# Shaping a minibinder against a DUF985 protein

A phenylalanine sits in a loop of the target, a DUF985 domain-containing protein from Actinomycetes. Around it lie a tryptophan, several prolines and acidic side chains, and against this surface rests a helical minibinder of 77 residues.

Target sequence: MDGRDLQSGEPVEDESTAARGGTAGSGGPPLRPELAERLGLEAHPEGGWFRRTWTTPVSVETANGPRATASAIQFLLAPGEDAAWHVVRSDELWLWHGPGTLHLQFGGSGAEPDDAGEVVTMDSSIPRVQLLIPAGVWQRALPVTDTVLATCVVSPEFSFDDWRLAEEV

Starting binder: SNMAKFERISGLTEEQLARFLRLRALRELRRFLGSRPDERILARLLALARQYRRAGRSPEERAAAIQAFVEENIIGQ

In silico complex, binder last:
């Protein structure tokens, strides 16, 4: 059996030492939520927790080189977490699984995000369970009050060469 | 470039990186970011850098965390 499937070799044990009484939020790194651990998710540079779950076997040429036709992640935001303003050169389809309500904000297509942009809500009462963020459009998730699970599909495949994170300072 | 992304996310300037990182760690960080990096390792590095910056750690503390990551996950590859 190939041991690569067990490469949850993130040094979580070093980070989450035996003395697990650490206080959240005061100046240390955020604790990984138990659900993120059970789902095998890792911290995302935008905020929240993720794991790549699917990359298509077919590639296309793009301006930044070859990319698979799509990729997907499992994504999680725990209470109080957000996803920072970011933009990708590919379309991103959010598939909302709840249970918490998710507010996504569009920030336009300029060099920096416009934080007066439209906020679109995903929850069962509207209902809205998926939302497309077009390529080149800034996006963020507002802080959630309850755990949100989502699948995010990016087409063509996500690459950090196609991605920018807004500066927070 | 990936170096520019890293500087923006970590809040560490190139001068601060040169000042606070051991020379080997700095060279390997530059090499890693300047090539086509393993994107899973890159995601972990960027997430760490963002987390420490948002936690309000000093530039020296942030650099120390980056150095430990480089030594364990980039040099130790």
């Amino acid at each position: 059996m190939d041991g690569r499937d067990l490469q949850s070799g993130e040094p979580v044990e070093d980070e989450s030492t035996a003395a697990r009484g650490g206080t959240a939020g005061s100046g240390g790194p955020p604790l990984r939520p138990e659900l993120a651990e059970r789902l095998g998710l890792e911290a995302h540079p935008e905020g929240g927790w993720f794991r790549r779950t699917w990359t298509t076997p077919v590639s296309v040429e793009t301006a930044n080189g070859p990319r698979a036709t799509a990729s997907a992640i499992q994504f999680l935001l725990a209470p109080g977490e957000d996803a920072a303003w970011h933009v990708v050169r590919s379309d991103e389809l959010w598939l909302w699984h709840g249970p918490g309500t998710l507010h996504l904000q569009f920030g336009g297509s300029g060099a920096e995000p416009d934080d007066a942009g439209e906020v679109v809500t995903m929850d069962s009462s509207i209902p809205r369970v998926q939302l497309l963020i077009p390529a080149g459009v800034w996006q963020r998730a507002l802080p959630v009050t309850d755990t949100v699970l989502a699948t995010c599909v990016v087409s063509p495949e996500f690459s950090f060469d196609d991605w920018r994170l807004a500066e927070e300072v | 470039s990936n170096m520019a992304k890293f500087e923006r996310i970590s809040g560490l300037t190139e001068e601060q990186l040169a000042r606070f990182l051991r020379l080997r760690a700095l060279r390997e960080l530059r090499r890693f970011l300047g090539s086509r990096p393993d994107e899973r390792i890159l995601a972990r590095l960027l997430a760490l850098a963002r987390q420490y910056r948002r936690a309000g750690r000093s530039p020296e503390e942030r650099a120390a965390a980056i150095q430990a990551f480089v030594e364990e996950n980039i040099i130790g590859q």

Every structure and outcome here is computed, not measured. Mutations are always in the binder, and each mutant is made from, and compared with, the running best.

## 1. Ile9 to Tyr and Arg50 to Ile

Ile9, in helix 1, packs against target Trp163 and Leu165. Arg50, in helix 4, hydrogen-bonds to the backbone of target Pro45 and Glu46 and forms a salt bridge with Glu168. Carrying both mutations, the binder is predicted to bind far less readily. No reliable pose emerges. Tyrosine may be too bulky, and isoleucine cannot make arginine's polar bonds, but the effects cannot be separated.

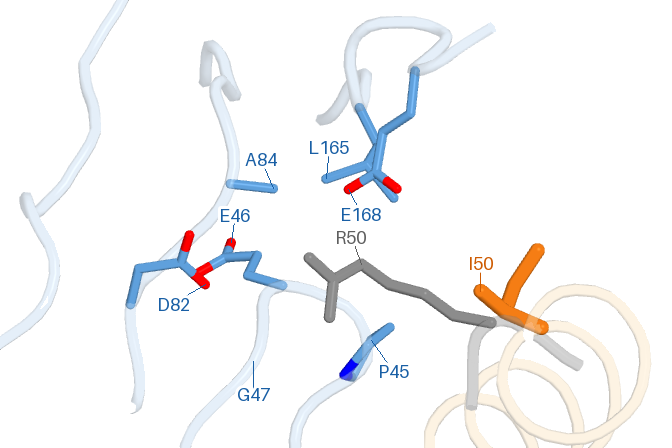
Arg50 to Ile, overlaid on the earlier pose near target Pro45, Glu46 and Glu168, with the old side chain gray, the new one orange and target residues blue. Each close-up shows one of several predicted models, with close polar atoms joined by dashes; the discussion ignores those that don't recur across predictions.

## 2. Ala43 to Gln

Ala43, in helix 4, lies against target Phe50 and Phe160. After this mutation, the predicted affinity is far lower. The binder finds no convincing placement, probably because a longer, polar side chain fits poorly against these aromatic rings.

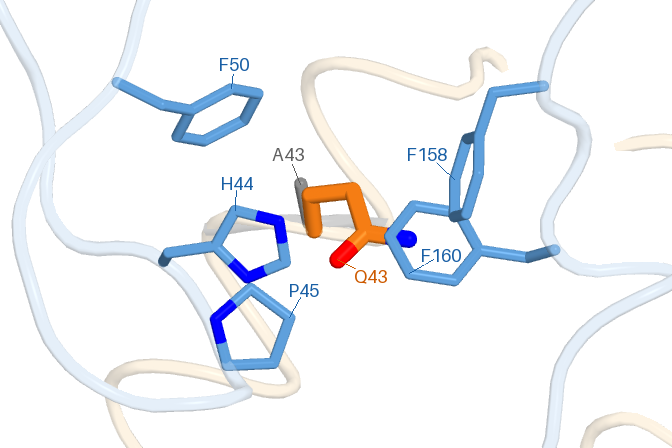
Ala43 to Gln, overlaid on the earlier pose near target Pro45, Phe50 and Phe160.

## 3. Lys5 to Gln and Arg8 to Asn

In helix 1, Lys5 hydrogen-bonds to the backbone of target Phe160 and rests on Trp163, while Arg8 touches target Glu167. Together, the mutations are a large setback for predicted binding. The pose becomes uncertain. Removing positive charge near acidic target residues may be responsible, though neither mutation is isolated here.

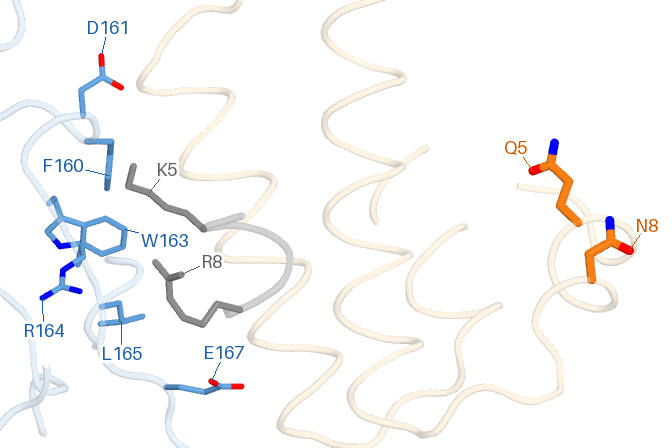
Lys5 to Gln and Arg8 to Asn, overlaid on the earlier pose near target Phe160, Trp163 and Glu167.

## 4. Gly34 to Arg and Glu39 to Asp

Gly34, in helix 3, has no lasting target contact. Glu39, in helix 4, hydrogen-bonds to target Ser159 and packs against Phe160. With these mutations, the binder is predicted to bind more readily, and it becomes the running best. The pose shifts, Arg34 stays clear of the target, and Asp39 only grazes Phe160. These contacts do not explain the gain.

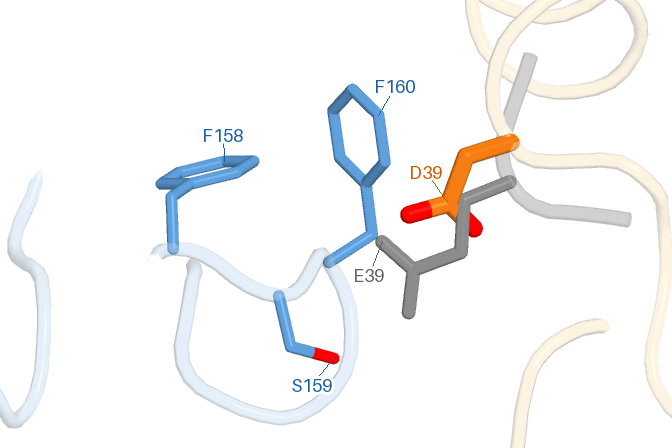
Glu39 to Asp, beside target Phe158, Ser159 and Phe160.

## 5. Pro37 to Gly

Pro37 sits in the loop before helix 4, without steady contact with the target. After the mutation, the computed affinity is much lower, and no dependable pose is found. Proline restricts the backbone whereas glycine frees it, so the loop may no longer hold helix 4 in position.

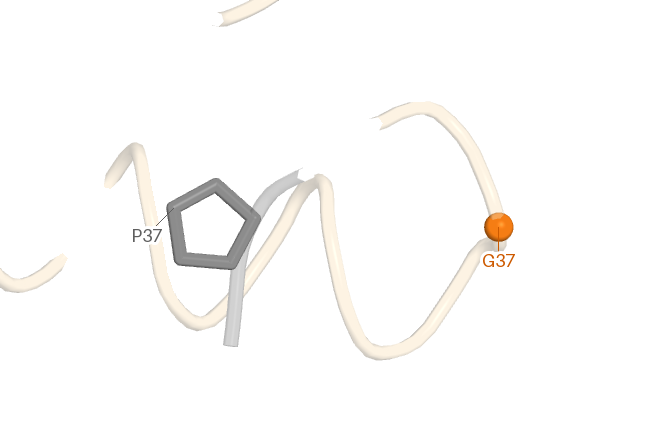
Pro37 to Gly, overlaid on the earlier pose, with no target residue near enough to draw.

## 6. Ala47 to Leu

Ala47, in helix 4, packs against target Ala43 and Pro45. Introduced here, leucine is a major setback for modelled binding. The complex has no trustworthy pose, which suggests that the extra bulk hinders the helix's close approach.

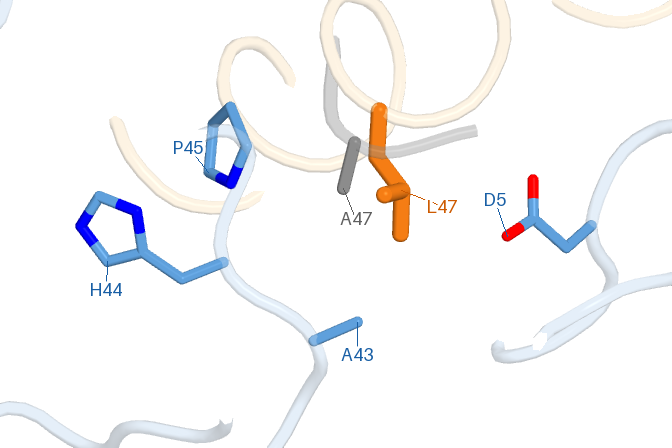
Ala47 to Leu, near target Ala43, His44 and Pro45.

## 7. Lys5 to Ala and Leu42 to Met

Lys5 now hydrogen-bonds to the backbone of target Phe160 and Trp163 and packs on the tryptophan. Leu42, in helix 4, touches target Phe160. So mutated, the binder is expected to bind less readily. In a shifted pose, Met42 keeps the phenylalanine contact, but Ala5 makes no steady contact. The shortening at position 5 is the likelier cause, although methionine may contribute.

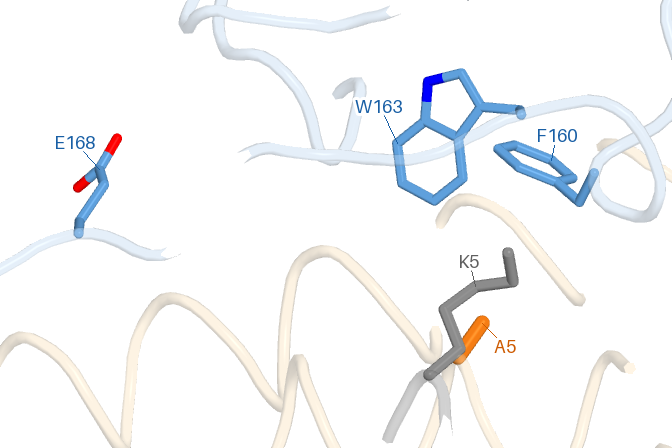
Lys5 to Ala, near target Phe160, Trp163 and Glu168.

## 8. Arg50 to Val and Gln51 to Trp

In the running best, Arg50 only brushes target Pro45, Glu46, Gly47, Ala84 and Leu165. Its neighbour Gln51 lies on target Pro29 and Pro30. After both mutations, the predicted affinity is about the same, and neither is kept. Val50 packs against target Leu165, and Trp51 covers Gly28 and both prolines. As the pose shifts, binder Lys5 trades its backbone bonds and Trp163 contact for a salt bridge with target Asp161, so gains and losses may cancel.

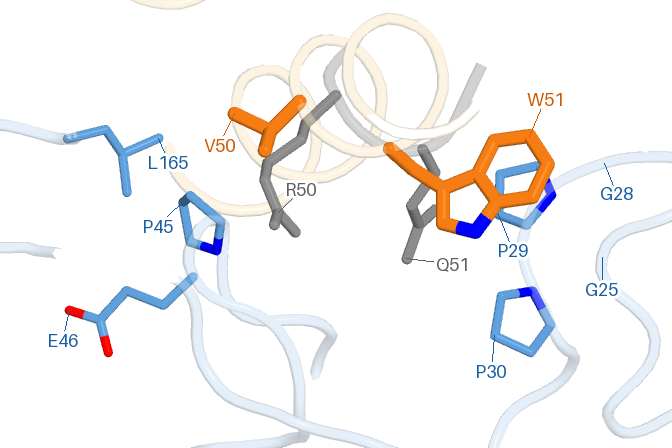
Arg50 to Val and Gln51 to Trp, near target Pro29, Pro30, Pro45 and Leu165.

## 9. Arg50 to Phe

The same lightly engaged arginine now changes alone. Phenylalanine is a setback for predicted binding. Its ring reaches target Glu46, Ala84, Leu165 and Val169, but the pose moves and binder Ala43 loses target Pro45. The ring may win its own contacts at the expense of the helix's seating.

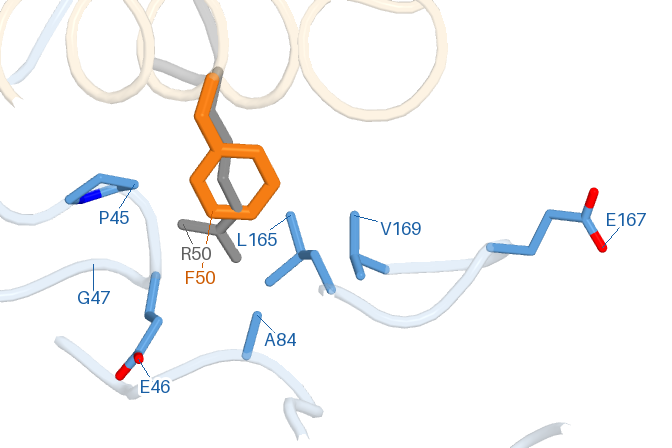
Arg50 to Phe, among target Glu46, Ala84, Leu165 and Val169.

## 10. Lys5 to Gln

Lys5, with its bonds to the backbone of target Phe160 and Trp163, also changes alone. Bearing glutamine, the binder is predicted to bind more readily and becomes the running best. Gln5 still packs on Trp163, though without those bonds. In the adjusted pose, binder Arg8 and Arg50 gain hydrogen bonds to the backbone of target Leu165 and Pro45, respectively, which may explain the benefit. This casts suspicion on Arg8 to Asn in mutant 3, although the background there differs.

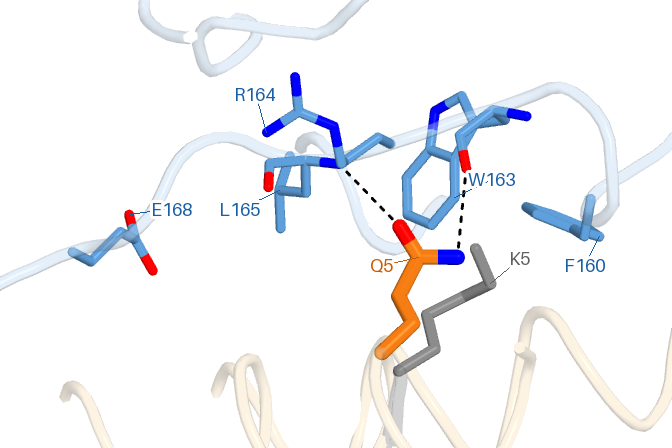
Lys5 to Gln, near target Phe160, Trp163 and Leu165.

## 11. Asn2 to Val and Asn73 to His

Asn2, in helix 1, grazes target Asp161, while Asn73, in helix 5, has no stable target contact. After these mutations, the computed affinity is higher, and both enter the running best. Val2 packs against target Phe160, and His73 remains off the interface. The pose shifts, restoring binder Ala43's contact with target Pro45 and separating binder Arg36 from the like charge of target Arg67. Nonpolar cover for Phe160 is a plausible reason, but valine is not tested alone.

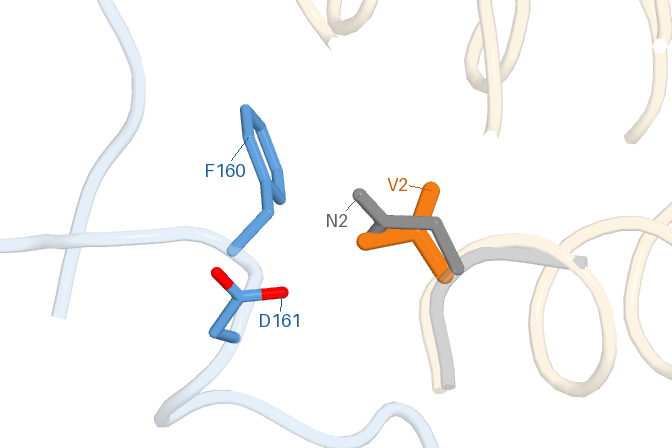
Asn2 to Val, beside target Phe160 and Asp161.

## 12. Leu46 to Phe and Ala47 to Leu

Leu46, in helix 4, packs against target Pro45, Phe160 and Trp163, and Ala47 touches target Ala43. The pair of mutations is a setback for predicted binding. Phe46 keeps the same partners and Leu47 adds Pro45, but binder Gln51 and Tyr52 lose target Pro30 and Pro29, respectively. The added bulk probably displaces the helix, in keeping with mutant 6.

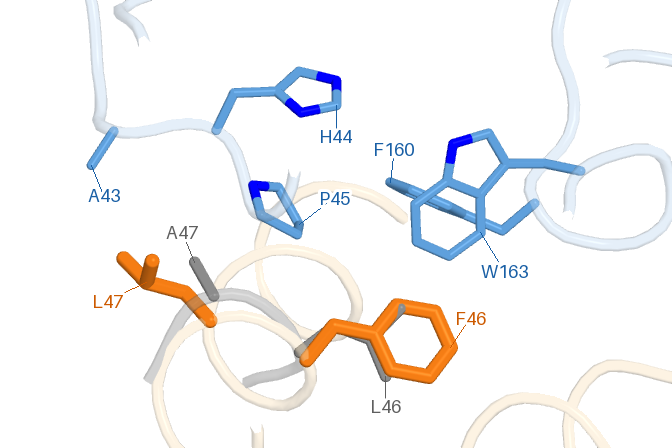
Leu46 to Phe and Ala47 to Leu, near target Ala43, Pro45, Phe160 and Trp163.

## 13. Ala4 to Glu and Ile41 to Ala

Neither Ala4, in helix 1, nor Ile41, in helix 4, touches the target consistently. With both replaced, the binder is predicted to bind about as before, and the running best stands. The pose shifts, but the new side chains also stay off the target, which probably explains the tolerance.

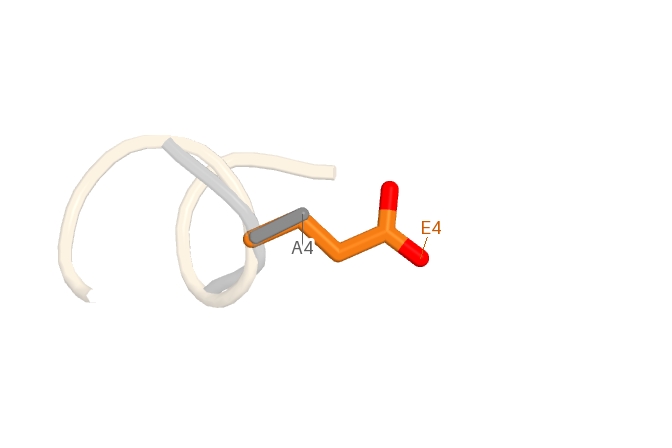
Ala4 to Glu, with no target residue near enough to draw.

## 14. Leu42 to Arg and Gln51 to Glu

Leu42 rests on target Phe160, and Gln51 on target Pro29 and Pro30. After these mutations, the expected affinity is far lower. Both new residues keep those partners, and Arg42 adds a salt bridge with target Asp161. However, binder Arg36 loses its own bridge to Asp161, and Gln5 and Ile9 let go of target Leu165 as the pose shifts. Charge may be unwelcome at either of these nonpolar contacts.

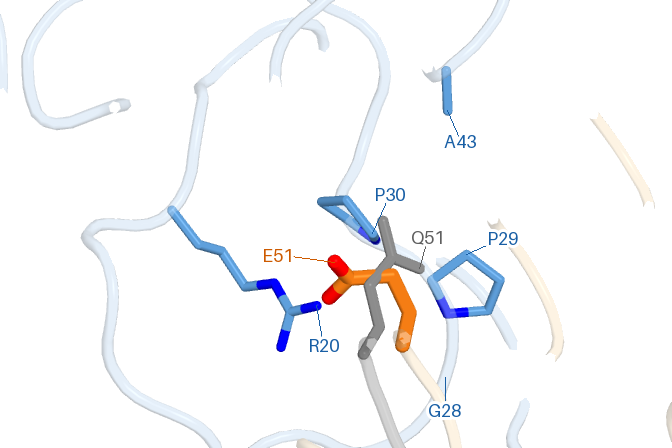
Gln51 to Glu, near target Gly28, Pro29 and Pro30.

## 15. Arg8 to Glu and Leu46 to Thr

Arg8 bonds to the backbone of target Leu165 and pairs with Glu167, while Leu46 sits against target Pro45, Phe160 and Trp163. These mutations are a severe setback for modelled binding, leaving no credible pose. Glu8 would face a like charge, and threonine would fill less of the hydrophobic patch. Either could account for the loss.

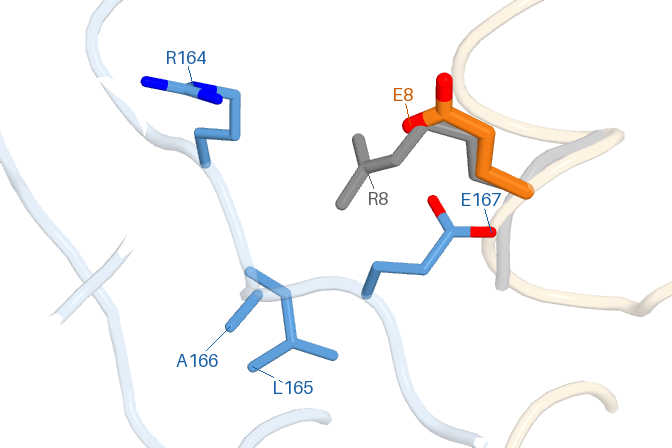
Arg8 to Glu, overlaid on the earlier pose near target Leu165 and Glu167.

## 16. Asp39 to Ala and Arg54 to Tyr

Asp39 now packs against target Phe160, and Arg54, further along helix 4, forms a salt bridge with target Glu168. Carrying these mutations, the binder is predicted to bind much less readily. It adopts a different pose, with Ala39 on target Phe160 and Asp161, and Tyr54 just reaching Asp82. The lost salt bridge may have helped orient the helix, though Ala39 could also matter.

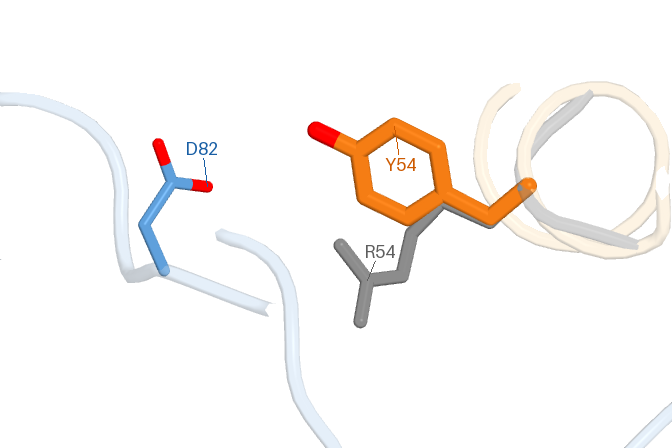
Arg54 to Tyr near target Asp82, with the old binder overlaid on the new pose.

## What this target wants from a binder

The overall best is mutant 11, which carries Asn2 to Val, Lys5 to Gln, Gly34 to Arg, Glu39 to Asp and Asn73 to His. It is predicted to bind far better than the starting design, with a confidently modelled interface.

Final binder: SVMAQFERISGLTEEQLARFLRLRALRELRRFLRSRPDDRILARLLALARQYRRAGRSPEERAAAIQAFVEEHIIGQ

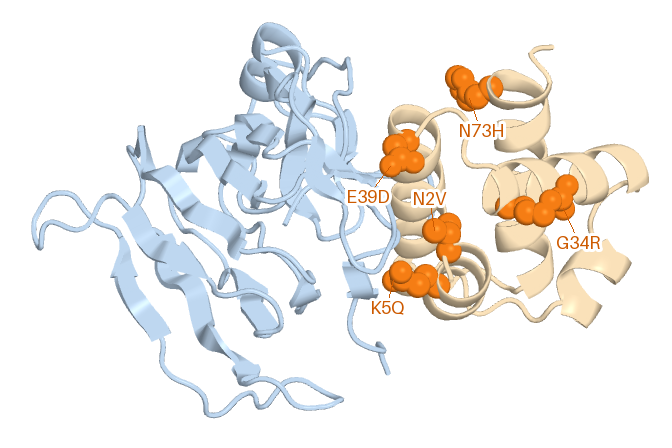
The final complex, with the target pale blue, the binder pale orange and the side chains that differ from the start as orange spheres.

The predictions favor nonpolar cover for target Phe160, Trp163 and Pro45, supplied by binder Val2, Ile9, Leu42 and Leu46, with small alanines at 43 and 47 where helix 4 comes close. Position 5 favors glutamine, which in the final model packs on target Trp163 and bonds to the backbone of Trp163 and Leu165.

Around this core, the favored design pairs binder arginines with target acids: Arg8 with Glu167, Arg36 with Asp161, and Arg50 and Arg54 with Glu168. Arg50 appears replaceable, at least by valine alongside Trp51. Binder Gln51 and Tyr52 rest on the target's proline-rich loop around Pro29.

The predictions argue against glutamine at 43, leucine at 47, phenylalanine at 50 and glycine in place of Pro37. With less certainty, because these mutations come in pairs, they discourage removing Arg8 or Arg54, resizing Leu46, and adding charge at 42 or 51. A side chain that gains contacts can still lower predicted affinity, so each mutation is best judged by its effect on the whole interface.